# Substitutions in a minibinder for a family 4 glycosyltransferase

The target was a glycosyltransferase family 4 protein from Enterobacteriaceae.

Target sequence: MKREGKIIVGSCAVITERKGLQHLVSAARFLPDKYRIVIVGDGPYKVNLMKHSAENIIFFERTLSAKLYMRYFDIYAMTSLSEGFGLAAVEAVLEGCHLICSNIDTFKELFGENCSYFELEKPSSLVDAIENAELKTGNKLLSYVREKFSGENMLKGYLRIYYSNDKKK

Starting binder: GRSAEELIKEFKELLKEMGEYQLEGDIDKAFEVLHKAAKVMDEAEIEGDKELEEKLDKLFIEHPEAMKKLNQ

Structure prediction before any mutation:
Amino acid sequence: MKREGKIIVGSCAVITERKGLQHLVSAARFLPDKYRIVIVGDGPYKVNLMKHSAENIIFFERTLSAKLYMRYFDIYAMTSLSEGFGLAAVEAVLEGCHLICSNIDTFKELFGENCSYFELEKPSSLVDAIENAELKTGNKLLSYVREKFSGENMLKGYLRIYYSNDKKK
Amino acid sequence: GRSAEELIKEFKELLKEMGEYQLEGDIDKAFEVLHKAAKVMDEAEIEGDKELEEKLDKLFIEHPEAMKKLNQ
């Protein structure tokens, strides 16, 4: 059976250099065979990612419905070089992913000590964070995010901003 | 675009098919089906049909495999 023992590490983004997915692609080469990498999205940097891809990486085109993928991911890798808010990281936590973030100030302010971090300039730190992920324990980050962001009105507000309710007019 | 009833029917069938591939452990086929389900939901969003979007989302949330990830 192809899936037995596989751990899915995923990310969904408009694929620009700023989203830092080159770090995930680079890390994939050093991960044991039990890991599968799934990258969902499109953007001007996608060609660069695919040039340096590895056999354990699968790409899918963009979707407005990233949450469907997120529920299938075990680990969500948020590798951004910079972010304004980091809504995708919050969404991934709400969908049940173990979140690994780059160590930028935005994510440290958003998640504090509740998140796993890697160092952008140290490729081995992302590999280490993935291999050390505790996928079966209680998730303090999920509890934190649910209290802060998952109320029905709060969630609707974030979805409105992220997806732009103005498109419905 | 397709009717809401057609999209709902297709989405339900895709969720069933995805569940079957998940039970078989066939990652490639499970993601291929998931991608098709994502396209169905995208179609509802592009049309601006919020009632349909919420119904498809509820169907996905209530799918047995999705519920497993949400229980802590």

All structures and outcomes described here were computed, and none was measured in an experiment.

## Trial 1: Q22F

The predicted effect of Q22F on binding was negative. In the first helix of the starting design, which served as the initial baseline, Q22 only grazed target Y72. Phenylalanine packed against that tyrosine, but the binder also shifted on the target. The new aromatic contact may have come at the expense of the fit elsewhere, and the substitution was dropped.

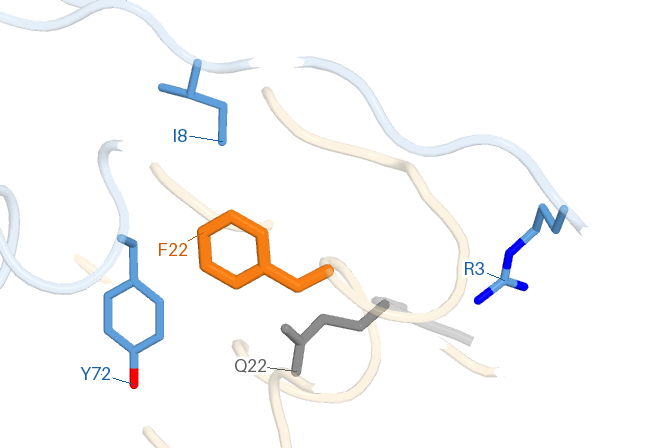
Q22F near target R3, I8 and Y72, with the old side chain in gray, the new one in orange and target residues in blue. Each close-up shows one of several predicted models, with close polar atoms joined by dashes; a bond that most other predictions lack is treated as absent in the text.

## Trial 2: L70A

With L70A, the model suggested, binding would probably be improved. L70, in the binder's third helix, had brushed target R71, whereas alanine brushed target R3. Such faint contacts do not explain the gain, although a large hydrophobic group may have been a burden at this peripheral site. L70A entered the baseline.

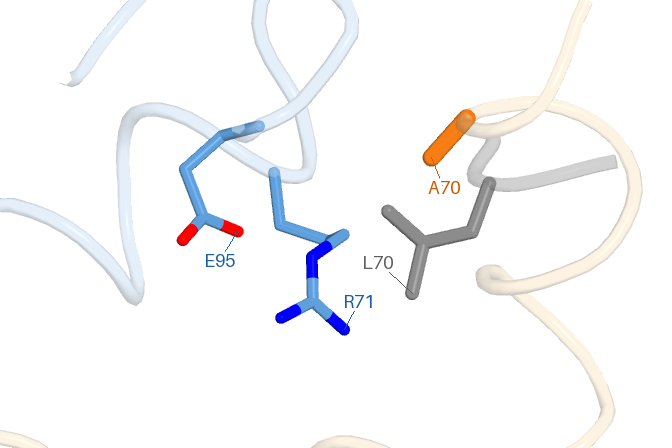
L70A with target R71 and E95, the old binder overlaid on the new pose.

## Trial 3: K12T

Predicted affinity after K12T was essentially unchanged. Neither lysine nor threonine at this first-helix position held a steady contact with the target. Elsewhere, binder I46 lost its packing against target L64 at no evident cost. The baseline kept K12.

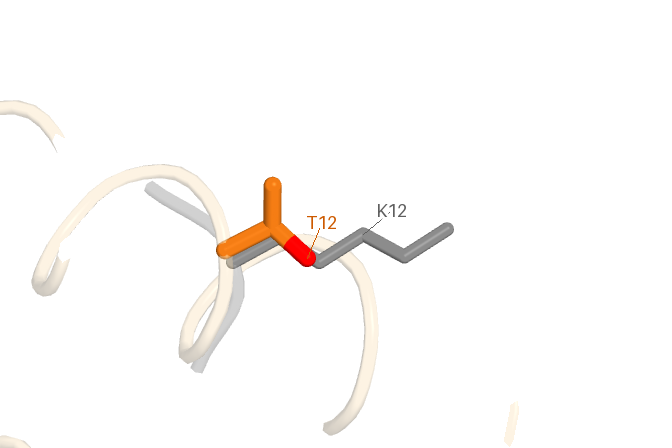
K12T, with no target residue close enough to be drawn.

## Trial 4: D42E

The computed effect of D42E on binding was strongly negative. From the binder's second helix, D42 had gripped a target loop, packing against T63 and L64 and forming hydrogen bonds to T63, S65 and the backbone of L64 and S65. Glutamate retained only the packing on L64. Binder M41 and I46 also lost their hold on target L68 and L64, respectively.

A new hydrogen bond from binder E45 to target S65 and new packing of binder P64 on target R71 did not compensate. Since the charge was conserved, the likely fault was length: an extra methylene group would carry the carboxylate past the loop's hydrogen-bond donors. D42 stayed.

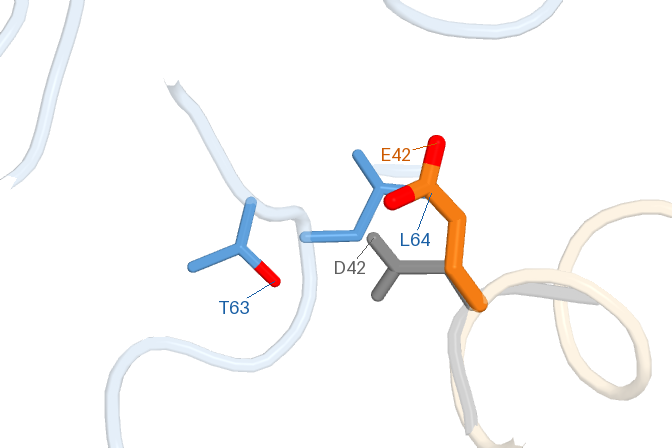
D42E with target T63 and L64, the old binder overlaid on the new pose.

## Trial 5: E24K

E24K would probably leave binding untouched, according to the prediction. E24, in the binder's first helix, had made only glancing contact with target M1, and lysine found no steady partner. Binder K68 gained packing on target R71 and Y72 without apparent benefit. Charge seemed to matter little at position 24, and the baseline was retained.

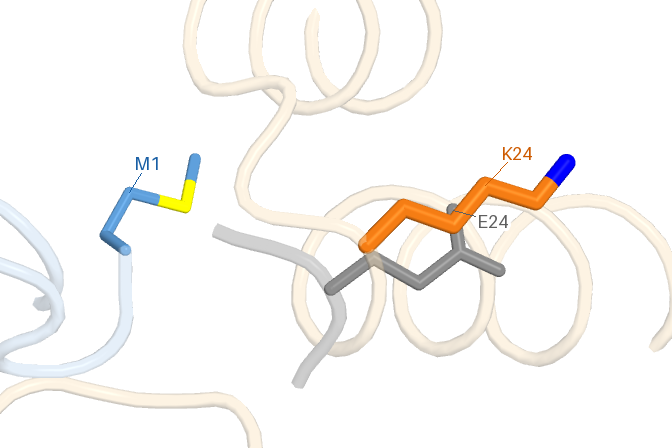
E24K beside target M1.

## Trial 6: A70E

Modelled affinity after A70E remained about the same. Alanine's faint contact with target R3 disappeared, and glutamate made no lasting contact of its own. Because this larger, polar residue did as well as alanine, the earlier gain probably came from removing leucine rather than from any need for a small side chain. A70 remained in the baseline.

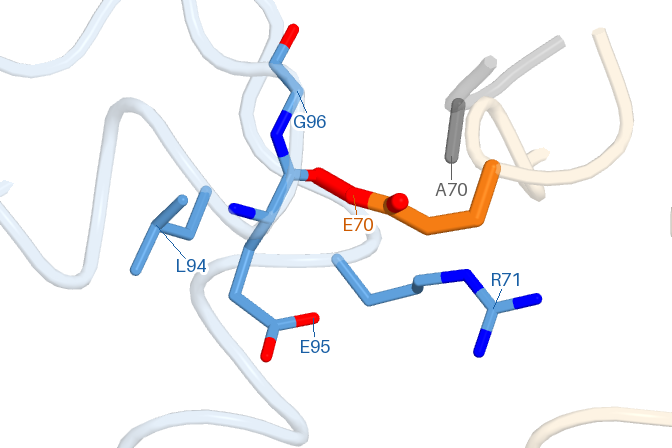
A70E with target R71, L94, E95 and G96.

## Trial 7: P64G

P64G had a positive effect on predicted binding. P64, in the binder's third helix, had no steady contact with the target, and glycine only skimmed target Y72. The pose shifted, however, and relative to the baseline binder D57 gained a salt bridge to target R71 while binder I61 gained packing on the same arginine.

Proline restricts the backbone and lacks an amide hydrogen, so its removal may have let this helix settle more closely against the target. P64G was carried forward alongside L70A.

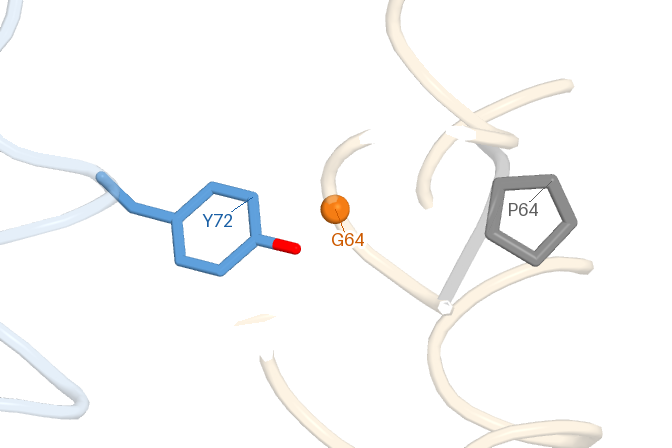
P64G near target Y72, the old binder overlaid on the new pose.

## Trial 8: F60M

If F60M were made, binding would be expected to suffer severely. Binder F60, in the third helix, had packed against L68, R71 and Y72 on a target helix. Methionine still reached L68 and Y72 but lost R71, as did the neighbouring binder residue I61. A flat aromatic ring offers an arginine a broad surface to lie against, which a narrow, flexible chain probably could not replace. The phenylalanine was kept.

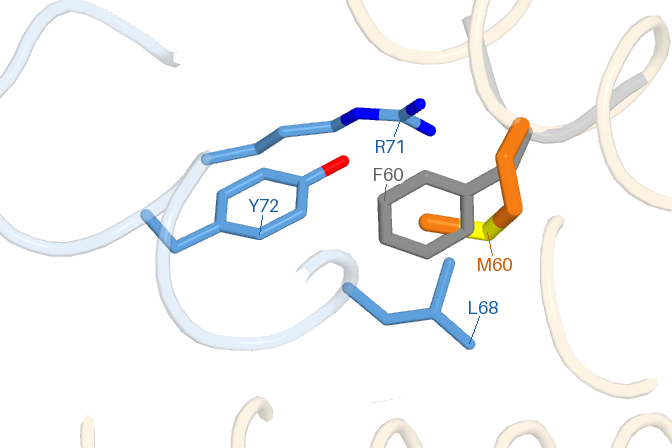
F60M with target L68, R71 and Y72.

## Trial 9: M41K

Computed affinity after M41K showed no clear change. At this second-helix position, lysine packed on target S65 and L68 just as methionine had, presumably through the hydrocarbon part of its side chain. Binder D57 lost its salt bridges to target K67 and R71, which suggested that those ion pairs were not essential in this setting. The baseline kept M41.

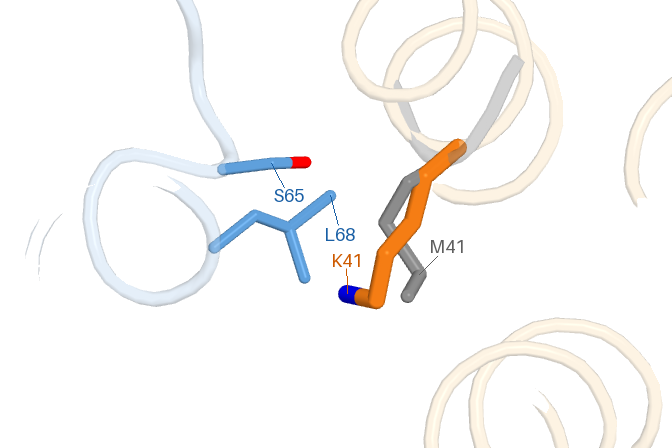
M41K with target S65 and L68.

## Trial 10: F11V

The modelled effect of F11V on binding was markedly negative. Neither residue at this first-helix position was in steady contact with the target, so the damage appeared to be indirect. Binder D42 lost its packing on target T63, and binder F60 its packing on target Y72, although binder H63 gained a hydrogen bond and packing with that tyrosine.

F11 may fill the binder's core and hold the interface helices in position, a role for which valine would be too small. The substitution was discarded.

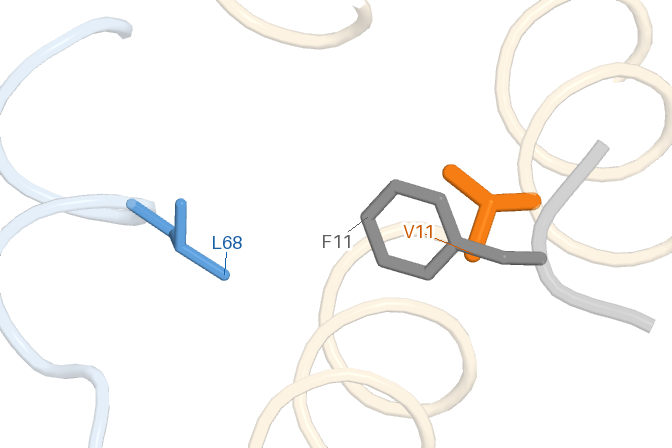
F11V with target L68.

## Trial 11: F31W

With F31W, binding was predicted to be badly compromised. F31 projected from the binder's second helix into a hydrophobic patch formed by target I8, V38, F60, Y69, Y72 and F73. With tryptophan, the binder could not be placed reliably on the target, so no new contacts could be assigned. The larger indole ring probably did not fit a site that phenylalanine already filled. F31 was retained.

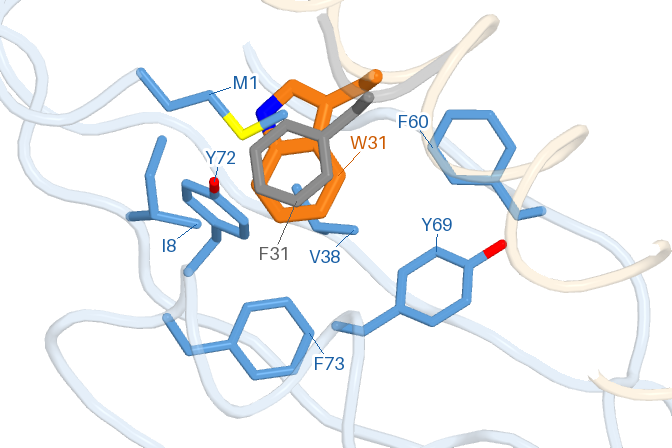
F31W among target M1, I8, V38, F60, Y69, Y72 and F73.

## Trial 12: D42V

Predicted affinity after D42V fell sharply. Aspartate had tied the second helix to the target loop from T63 to S65, and the valine variant yielded no trustworthy binding arrangement. Valine is compact, but its side chain cannot form hydrogen bonds. Together with D42E, this suggested that the loop needed both a polar acceptor and the short reach of aspartate. D42 again stayed.

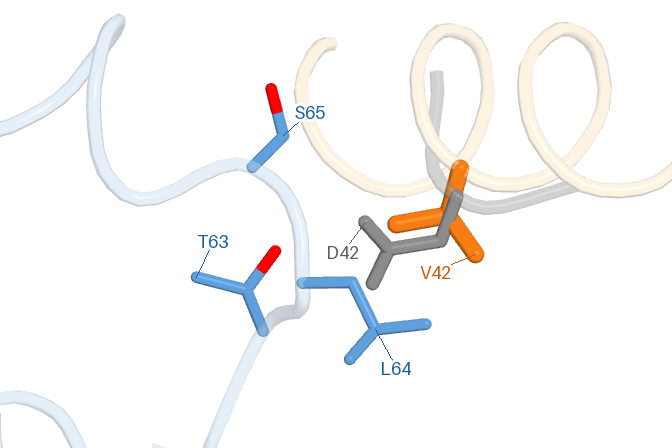
D42V with target T63, L64 and S65.

## Trial 13: L34M

The effect of L34M on computed binding was neutral. Methionine, like leucine, packed from the binder's second helix against target L68, Y69 and Y72. This part of the hydrophobic surface apparently accepted either shape when the size was similar. The baseline kept L34.

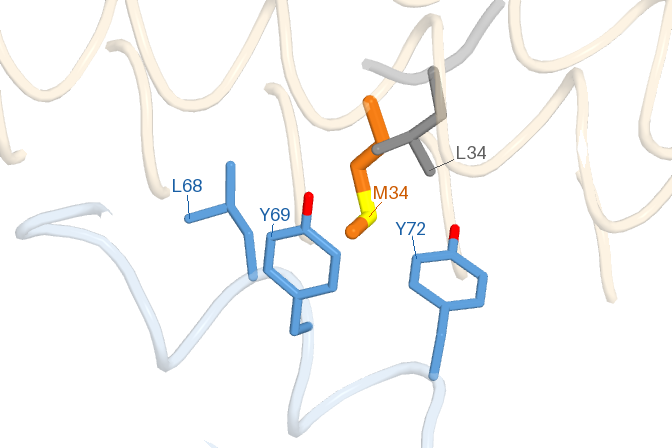
L34M with target L68, Y69 and Y72.

## Trial 14: G64K

If G64K were made, binding would be expected to improve. Where glycine in the third helix had merely skimmed target Y72, lysine packed against both R71 and Y72. Binder Q22 also gained a hydrogen bond to Y72.

Lysine's long aliphatic stem can lie against neighbouring side chains while its charge stays in solvent. It also favors a helix more than glycine does, without proline's restrictions, and either property may have contributed. K64 joined the baseline.

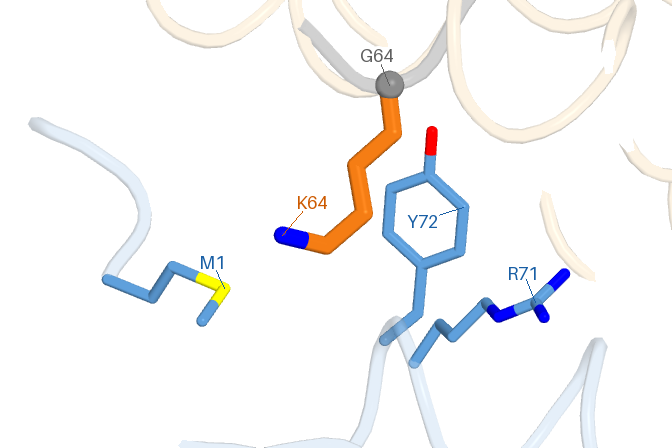
G64K with target M1, R71 and Y72.

## Trial 15: A38S

Modelled affinity after A38S was greatly reduced. A38, in the binder's second helix, had sat in light contact with target T63, S65, L68 and Y69. Serine formed a hydrogen bond to T63, yet this brought no net benefit. In so enclosed a spot, the hydroxyl may have cost more to strip of water than the bond repaid, or it may have crowded the loop held by binder D42. Alanine was kept.

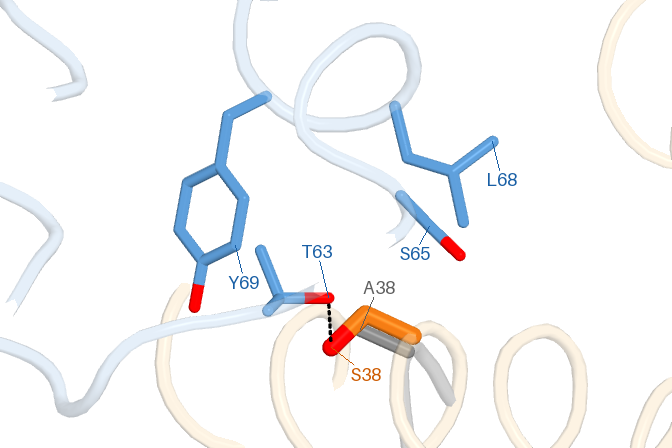
A38S with target T63, S65, L68 and Y69.

## Trial 16: E45G

The predicted effect of E45G on binding was neutral. E45, in the binder's second helix, had packed on target L64, and glycine made no steady contact. This packing at the rim of the interface therefore seemed dispensable. The baseline was left as it stood.

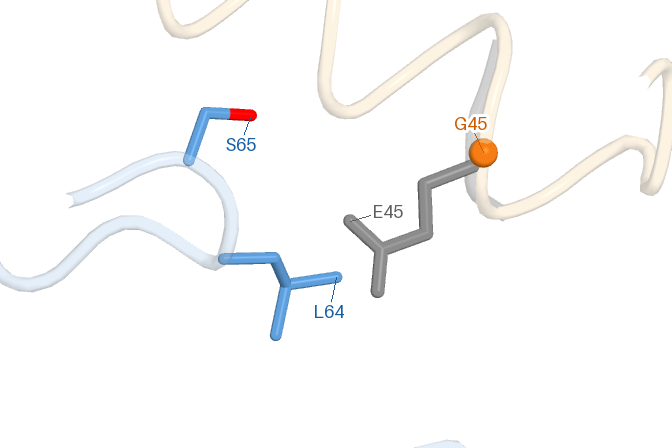
E45G with target L64 and S65.

## The resulting design

The best design differed from the start by P64K + L70A, with position 64 having passed through glycine. It was predicted to bind far better than the starting binder, and its interface was modelled with confidence.

Final binder: GRSAEELIKEFKELLKEMGEYQLEGDIDKAFEVLHKAAKVMDEAEIEGDKELEEKLDKLFIEHKEAMKKANQ

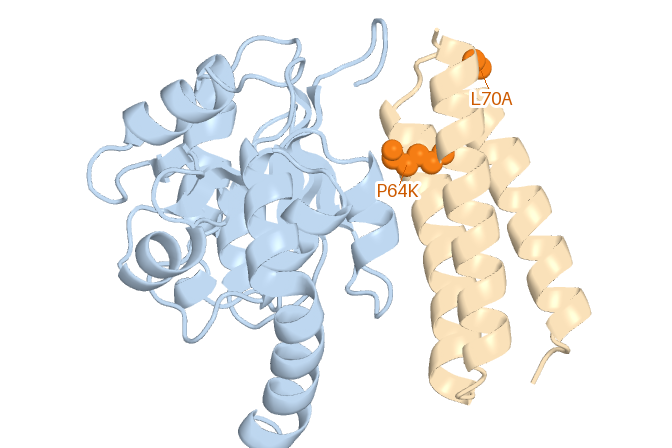
The whole final complex, with the target in pale blue, the binder in pale orange and the side chains that differ from the start as orange spheres.

## What the target wants from a binder

The predictions favored a second helix anchored by both hydrophobic packing and hydrogen bonds. Phenylalanine at binder position 31 filled the target's hydrophobic patch, supported by leucine or methionine at 34, while aspartate at 42 held target T63 to S65. Between them, position 38 preferred a small, nonpolar alanine. Binder H35, hydrogen-bonded to target Y69, and D28, paired with target R36, also contributed contacts but were never varied.

Against target R71 and Y72, the predictions favored phenylalanine at binder position 60 and lysine at 64, with glutamine rather than phenylalanine at 22. Binder F11 appeared to support the interface from behind. Positions 12, 24, 41 and 45 tolerated the replacements tried, and position 70 accepted alanine or glutamate.

The models argued against enlarging binder F31, lengthening D42 or making it nonpolar, adding a hydroxyl at 38, giving up the rings at 11 and 60, and leaving proline at 64 or leucine at 70.